Engineer: The target is the intracellular proteinase inhibitor BsuPI domain-containing protein from Mariniphaga sediminis, possibly just one domain of it: MDEKTKKKQCCLFAFLDVWDSSFAPGCTIDVPVHIINDTCEKWNGFIELSVMFEGEKVNRQNISCELAGLGKEVYEEKMKLPSEKGKYELVAEITYNSESVKSIRDFKIK

The starting design is a 79-residue minibinder: QEVTKRISFKFSKKEIDEVFDKIVEKYKKLFEKGPSLTFNFIFYDEETGEEQTFRAPLKSLRSLLNMLNLLKEILKKKQ

Where does it sit?

Analyst: Every structure and binding effect here is computed, not measured. The binder's third strand runs beside target V101, S103 and R105. Its second helix covers target F13, F15, H34 and I36, flanked by W19 and D38.

Engineer: With that design as the incumbent, should F43Y, L70F, I74N and K78Y together be considered a gain-of-binding mutant?

Analyst: No, it is predicted to lose a great deal of binding. Binder F43, I74 and K78 all touch target W19, and L70 and I74 cover target F15. Polar asparagine may suit that greasy surface poorly, though the mutant has no reliable pose to inspect.

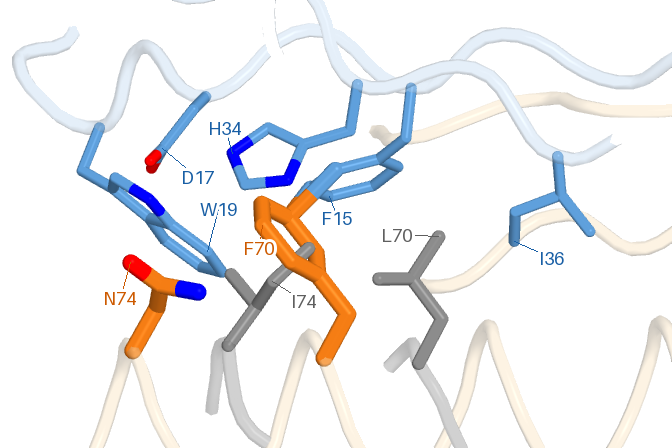
L70F and I74N near target F15, W19 and H34, with old side chains gray, new ones orange and target residues blue. Here and below, any dashes link polar atoms that lie close in one sampled model; only those that persist from model to model count as bonds in the text.

Engineer: Would F9Y, Q52S, L70V and L75M hurt how this binder sticks?

Analyst: Yes, they are predicted to hurt. Binder F9, Q52 and L75 all rest against target W19, and serine may be too short to stand in for glutamine. The new contacts are uncertain, so blame cannot be assigned.

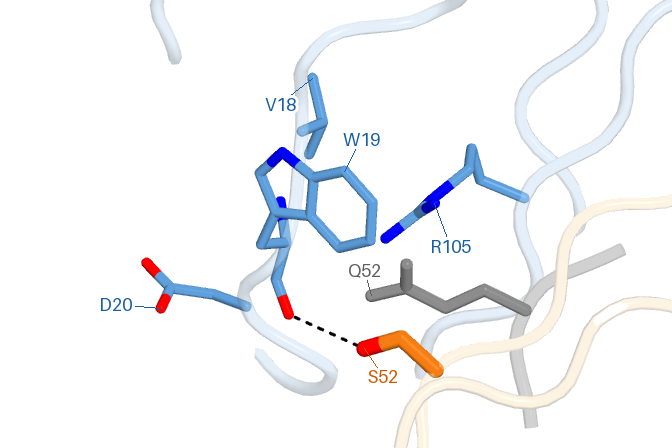
Q52S beside target W19 and R105.

Engineer: Do L58A, R62N, S63P and L71Q tend to improve or spoil binding?

Analyst: They spoil it badly in the prediction, leaving no clear pose. In the incumbent, L58 and L71 cover target F13 and F15, while R62 and S63 hydrogen-bond to target D38. Proline lacks both serine's hydroxyl and its backbone NH, which could matter here.

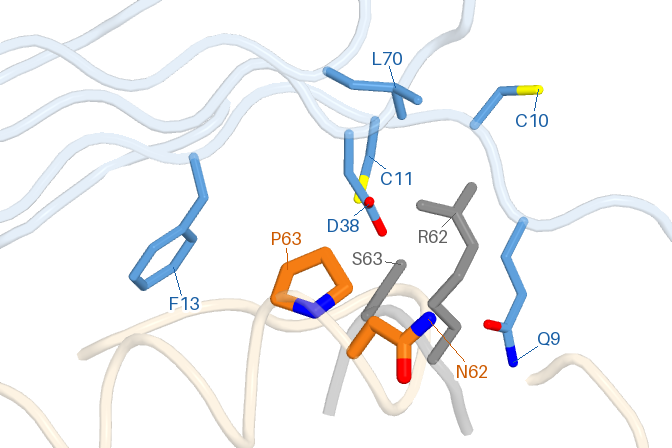
S63P and R62N near target F13 and D38.

Engineer: Pick the word for binding with F54L, K59E, R62K and I74V: stronger or weaker?

Analyst: Much weaker, as modelled, with no settled placement. F54L and I74V shrink two side chains covering target F15. K59E replaces the salt-bridge partner of target E99 with a like charge, probably adding repulsion.

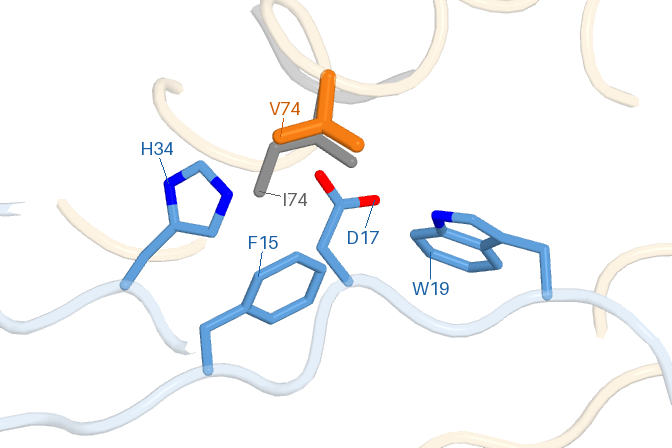
I74V among target F15, D17, W19 and H34.

Engineer: Is the binder improved by T53S, L71E, I74V and L75Q?

Analyst: It appears not; predicted binding worsens sharply. Binder T53 only grazes the target, but the other three residues lie on target F15 or W19. The pose is unresolved, though burying glutamate's charge against an aromatic ring would plausibly be costly.

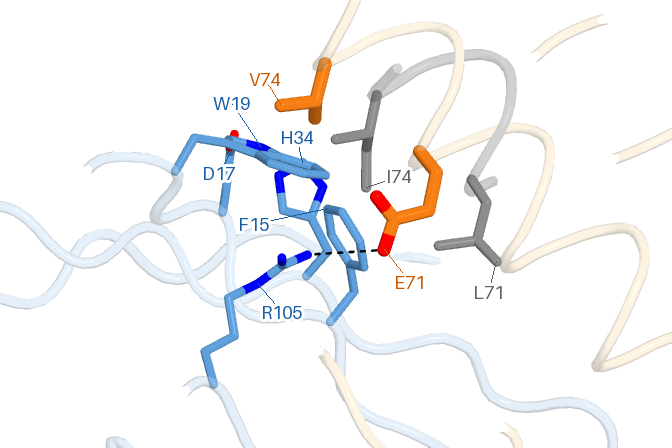
I74V and L71E near target F15 and W19.

Engineer: Explain what E50L, Q52Y, R55L and P57A do to binding.

Analyst: They are expected to impair it. All lie in the third strand, where E50 hydrogen-bonds to target S21, Q52 to the target W19 backbone, and P57 touches target V101. Without a dependable mutant pose, the cause stays open.

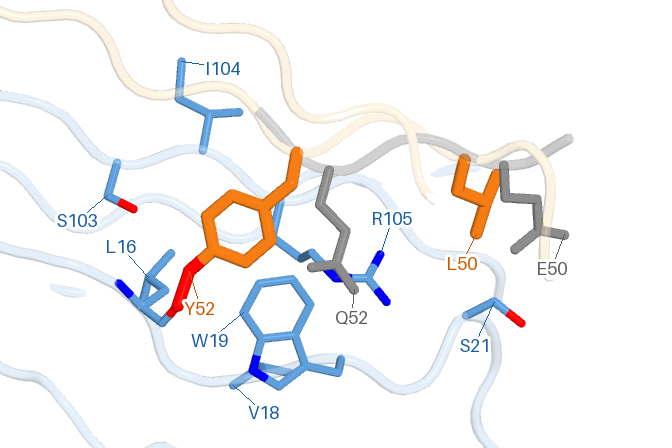
Q52Y and E50L near target W19, S21 and R105.

Engineer: Does a mutant with F9L, Q52N, R62K and L71D gain binding?

Analyst: No, the predicted loss is large, and its placement uncertain. F9L and Q52N shrink neighbors of target W19, while R62K keeps its charge. L71D again puts an acid where leucine covers target F15, making it a likely suspect.

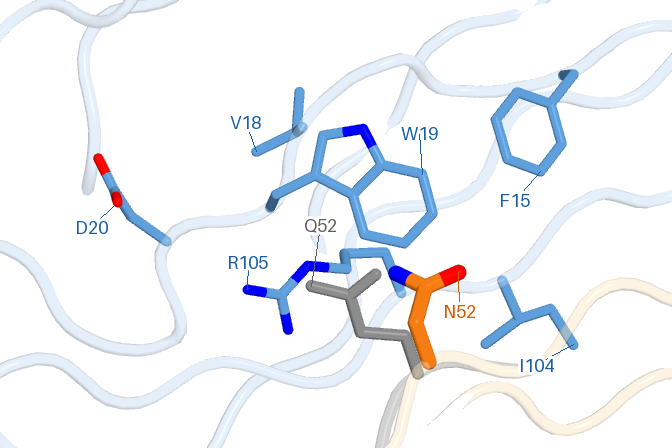
Q52N near target W19 and R105, with the mutant laid onto the incumbent's pose.

Engineer: Would E50N, L58K, L71A and K78R hurt?

Analyst: Yes, severely, by prediction, and no convincing pose emerges. Arginine could in principle keep binder K78's salt bridge to target D17. However, L58K brings charge toward target F13, and L71A presumably leaves a gap over target F15.

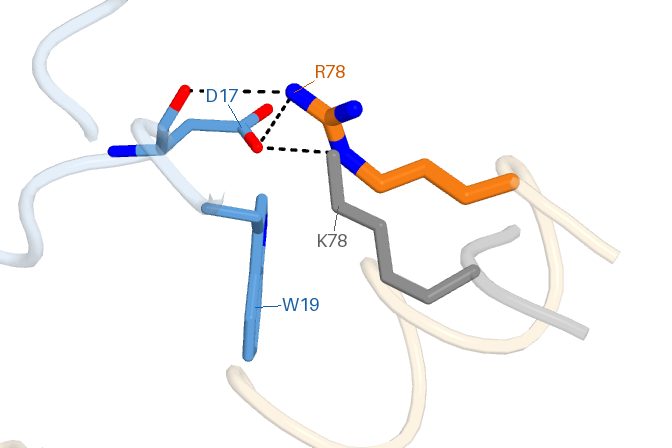
K78R beside target D17 and W19.

Engineer: Do F43Y, R55K, R62E and L70F improve binding or spoil it?

Analyst: They seem to do neither in the prediction, so the incumbent stays. Binder Y43 still touches target W19, F70 additionally reaches target F13 and I35, and K55 pairs backbones with target K102. Binder E62 trades target D38 for a salt bridge with target K8. The pose shifts, and binder Q52 and S63 lose contacts, so gains and losses may cancel.

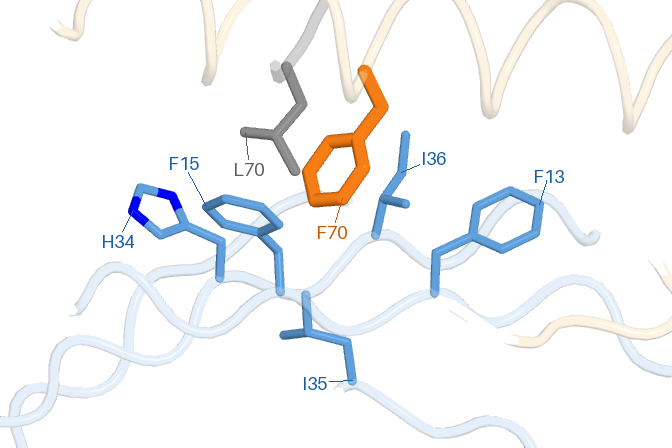
L70F among target F13, F15, H34, I35 and I36.

Engineer: Stronger or weaker with E50Y, L58Y, R62H and K78M?

Analyst: Weaker, as computed. K78M removes the charge that pairs with target D17, and R62H likely weakens the pairing with target D38. The previous mutant tolerates losing that arginine, though, and this one's contacts are too uncertain to explain the drop.

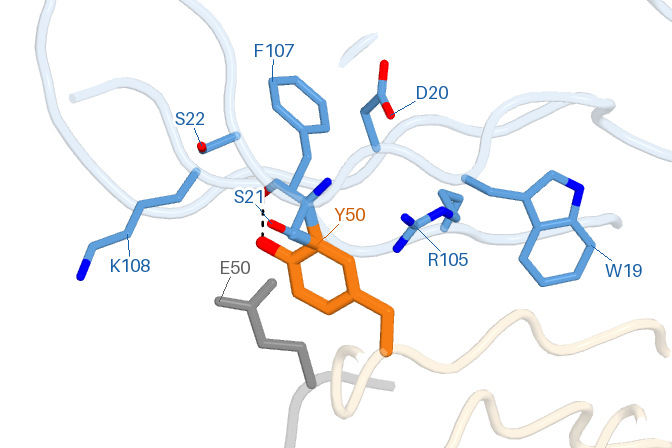
E50Y near target W19, S21 and R105.

Engineer: Is the binder improved by A56N, P57I, M67F and L70V?

Analyst: It appears so, with a large predicted gain, and this becomes the incumbent. Binder A56 and M67 make no lasting target contact. Now N56 hydrogen-bonds to target S103 and the A14 backbone, while F67 lies against target F13 and F15. Binder I57 supplies the backbone NH that proline lacks and pairs with target K102. The smaller V70 retains target F15, although binder F43 and E50 lose their contacts. Better strand pairing and aromatic packing probably both help, but no substitution is isolated.

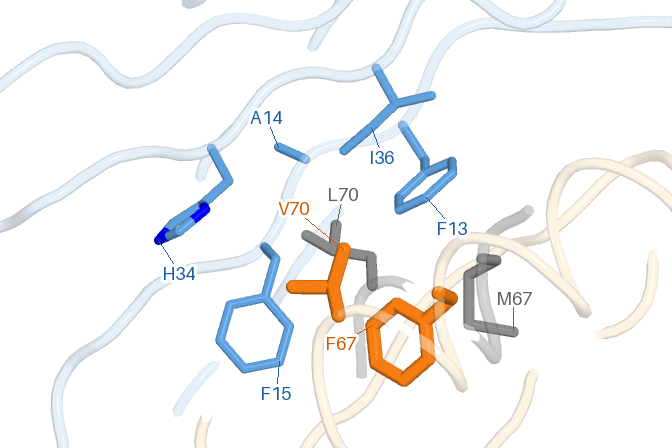
L70V and M67F beside target F13, F15, H34 and I36.

Engineer: What do R55Y, N56I, K59D and R62F do to that incumbent?

Analyst: They greatly impair predicted binding and leave the pose in doubt. Binder R55 now forms a salt bridge with target E89, and K59 with target E99. Neither replacement can do that, and isoleucine cannot reproduce the side-chain hydrogen bonds of binder N56.

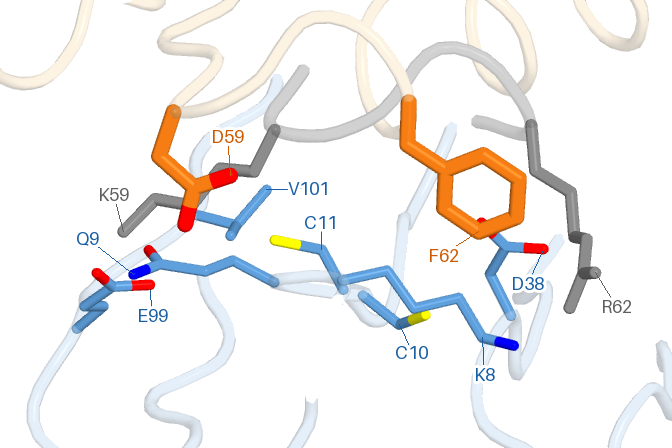
K59D and R62F near target C11, D38 and E99.

Engineer: Should Q52W, R55L, R62N and F67R count as a gain of binding?

Analyst: No, as a heavy predicted loss, without a trustworthy pose. R55L removes the charge facing target E89, and F67R puts a charge between target F13 and F15. Tryptophan may also crowd the spot where binder Q52 meets target W19.

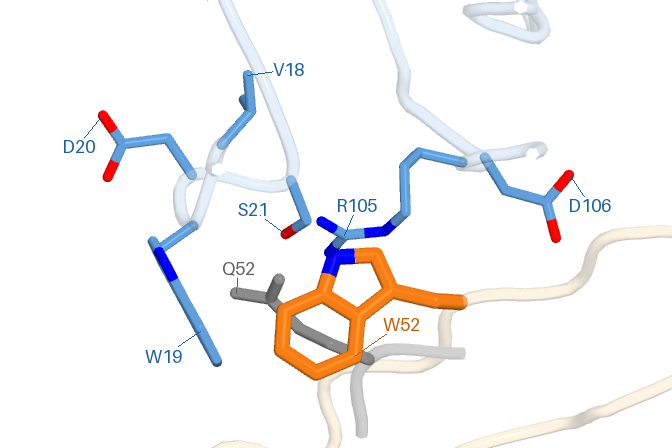
Q52W near target W19 and R105, with the mutant overlaid on the incumbent's pose.

Engineer: Would N56R, L58V, F67V and L71M hurt?

Analyst: Yes, they are predicted to hurt a lot. Arginine may be too long for asparagine's place against target A14 and S103. The other three stay hydrophobic but reshape the cover over target F13 and F15, where the new fit is unknown.

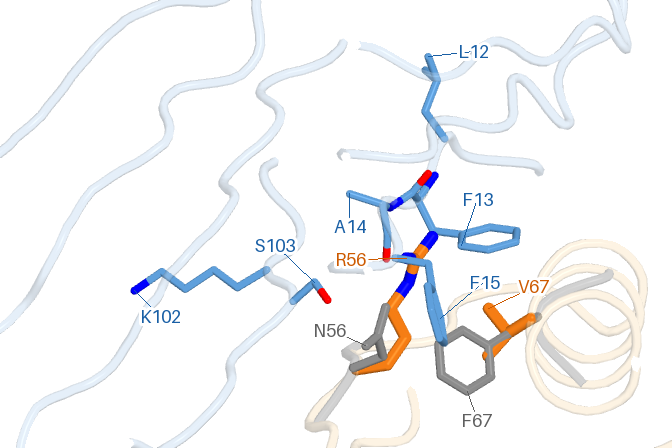
N56R and F67V near target F13, F15 and S103, with the mutant superposed on the incumbent's pose.

Engineer: Do T53Q, F54L, R55D and N56F tend to help or spoil binding?

Analyst: They spoil it markedly in the model, which finds no firm pose. Binder F54 spans target F15, W19 and R105, probably more than leucine can cover. R55D sets an acid opposite target E89, and N56F gives up asparagine's hydrogen-bonding group.

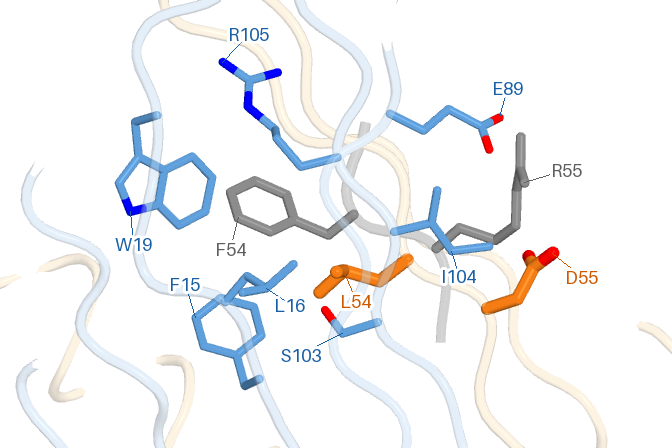
F54L and R55D near target F15, W19, E89 and R105.

Engineer: Stronger or weaker with V24I, Q52V, T53R and S63Q?

Analyst: Stronger, by prediction, and this mutant becomes the incumbent. Binder R53 gains a salt bridge to target D106. Binder Q63 reaches the target L12 backbone, replacing serine's bonds to target C11 and D38. Binder V52 drops glutamine's hydrogen bonds yet still touches target W19, so those bonds look dispensable. Binder F9 and F43 also regain that tryptophan, while contacts with target V101 fade. Binder I24 stays off the interface, and the credit cannot be divided.

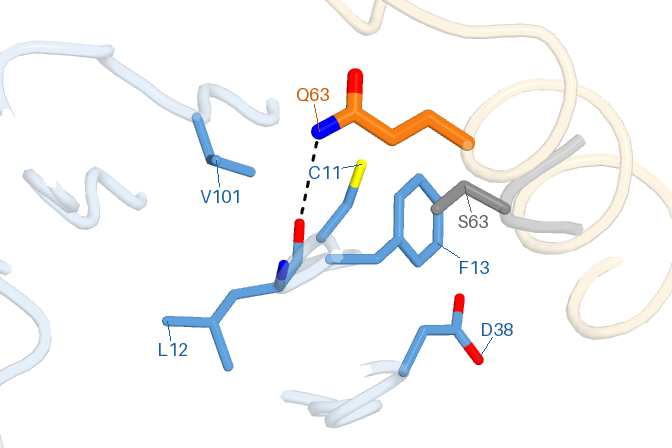
S63Q near target C11, L12, F13 and D38.

Engineer: Is that design improved by K59T, R62E, F67V and K78W?

Analyst: It appears not; computed binding falls steeply. Binder T59 loses lysine's hydrogen bond to the target S100 backbone, and E62 only brushes target D38. Binder V67 still touches target F13 and F15, presumably over less area, and W78 keeps target W19. Binder R55 also loses its backbone bond to target R105.

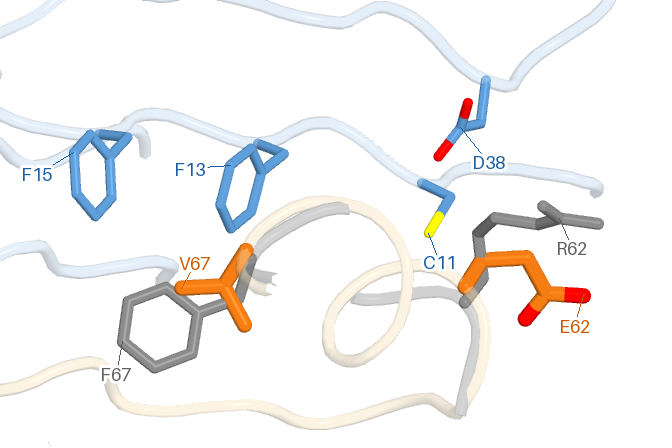
F67V and R62E near target F13, F15 and D38.

Engineer: Explain the effect of F9R, F54Y, N66R and F67L.

Analyst: They are predicted to impair binding considerably. Binder R9 and Y54 gain hydrogen bonds to the target backbone, and R66 forms a salt bridge with target D38. However, L67 loses target F13, binder N56 loses target A14, and binder R55 loses bonds to target R105 and D106. The added polar contacts apparently fail to compensate.

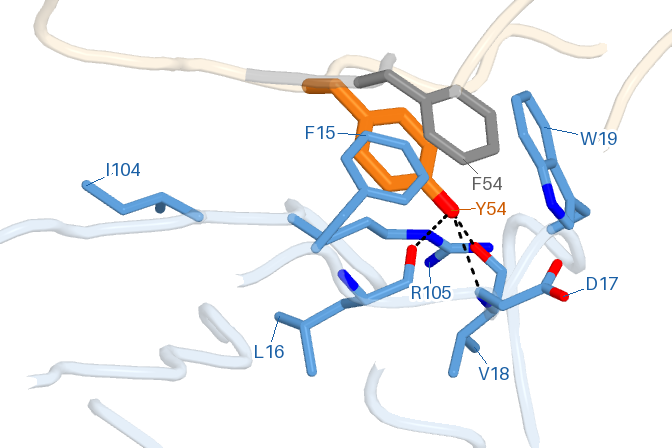
F54Y near target F15, L16, V18 and W19.

Engineer: Do V52Y, R53Y, R55Q and N56W make a gain-of-binding mutant?

Analyst: No, it loses much of its predicted binding. Binder Y52 adds a hydrogen bond to target W19, and W56 spreads over target F13, A14 and F15. But the salt bridges to target E89 and D106 vanish, along with asparagine's hydrogen bonds and binder I57's pairing with target K102. Bulk seems a poor substitute for those interactions.

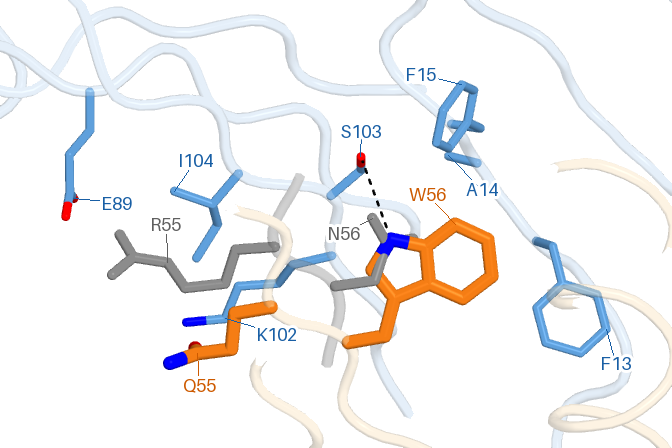
N56W and R55Q near target F13, F15, E89 and S103.

Engineer: Which design comes out best overall?

Analyst: The one carrying A56N, P57I, M67F and L70V, followed by V24I, Q52V, T53R and S63Q. It has a confidently modelled interface and far better predicted binding than the start: QEVTKRISFKFSKKEIDEVFDKIIEKYKKLFEKGPSLTFNFIFYDEETGEEVRFRNILKSLRQLLNFLNVLKEILKKKQ

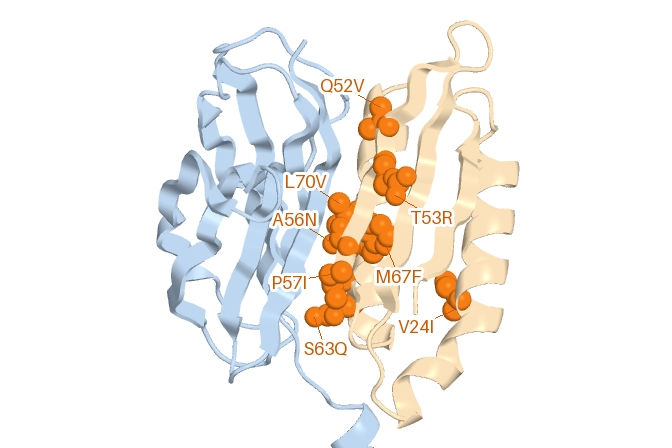
The final complex, with the target pale blue, the binder pale orange and side chains that differ from the start as orange spheres.

Engineer: What does this target want from a binder?

Analyst: The predictions favor hydrophobic cover over target F13, F15 and W19, supplied by binder F54, F67, L71 and I74, with valine sufficient at 52 and 70. Alongside it, they favor a strand that pairs backbones with target K102 and I104, using isoleucine rather than proline at 57. That strand carries a compact hydrogen-bonding asparagine at 56 and arginines at 53 and 55, facing target D106 and E89. Binder K59 and Q63 add hydrogen bonds to the target backbone.

They disfavor charged or smaller side chains at 67 and 71, shrinking 54 or 74, bulky replacements at 56, and acids at 55 or 59. Because the substitutions always come in groups, each of these single-position preferences remains an inference.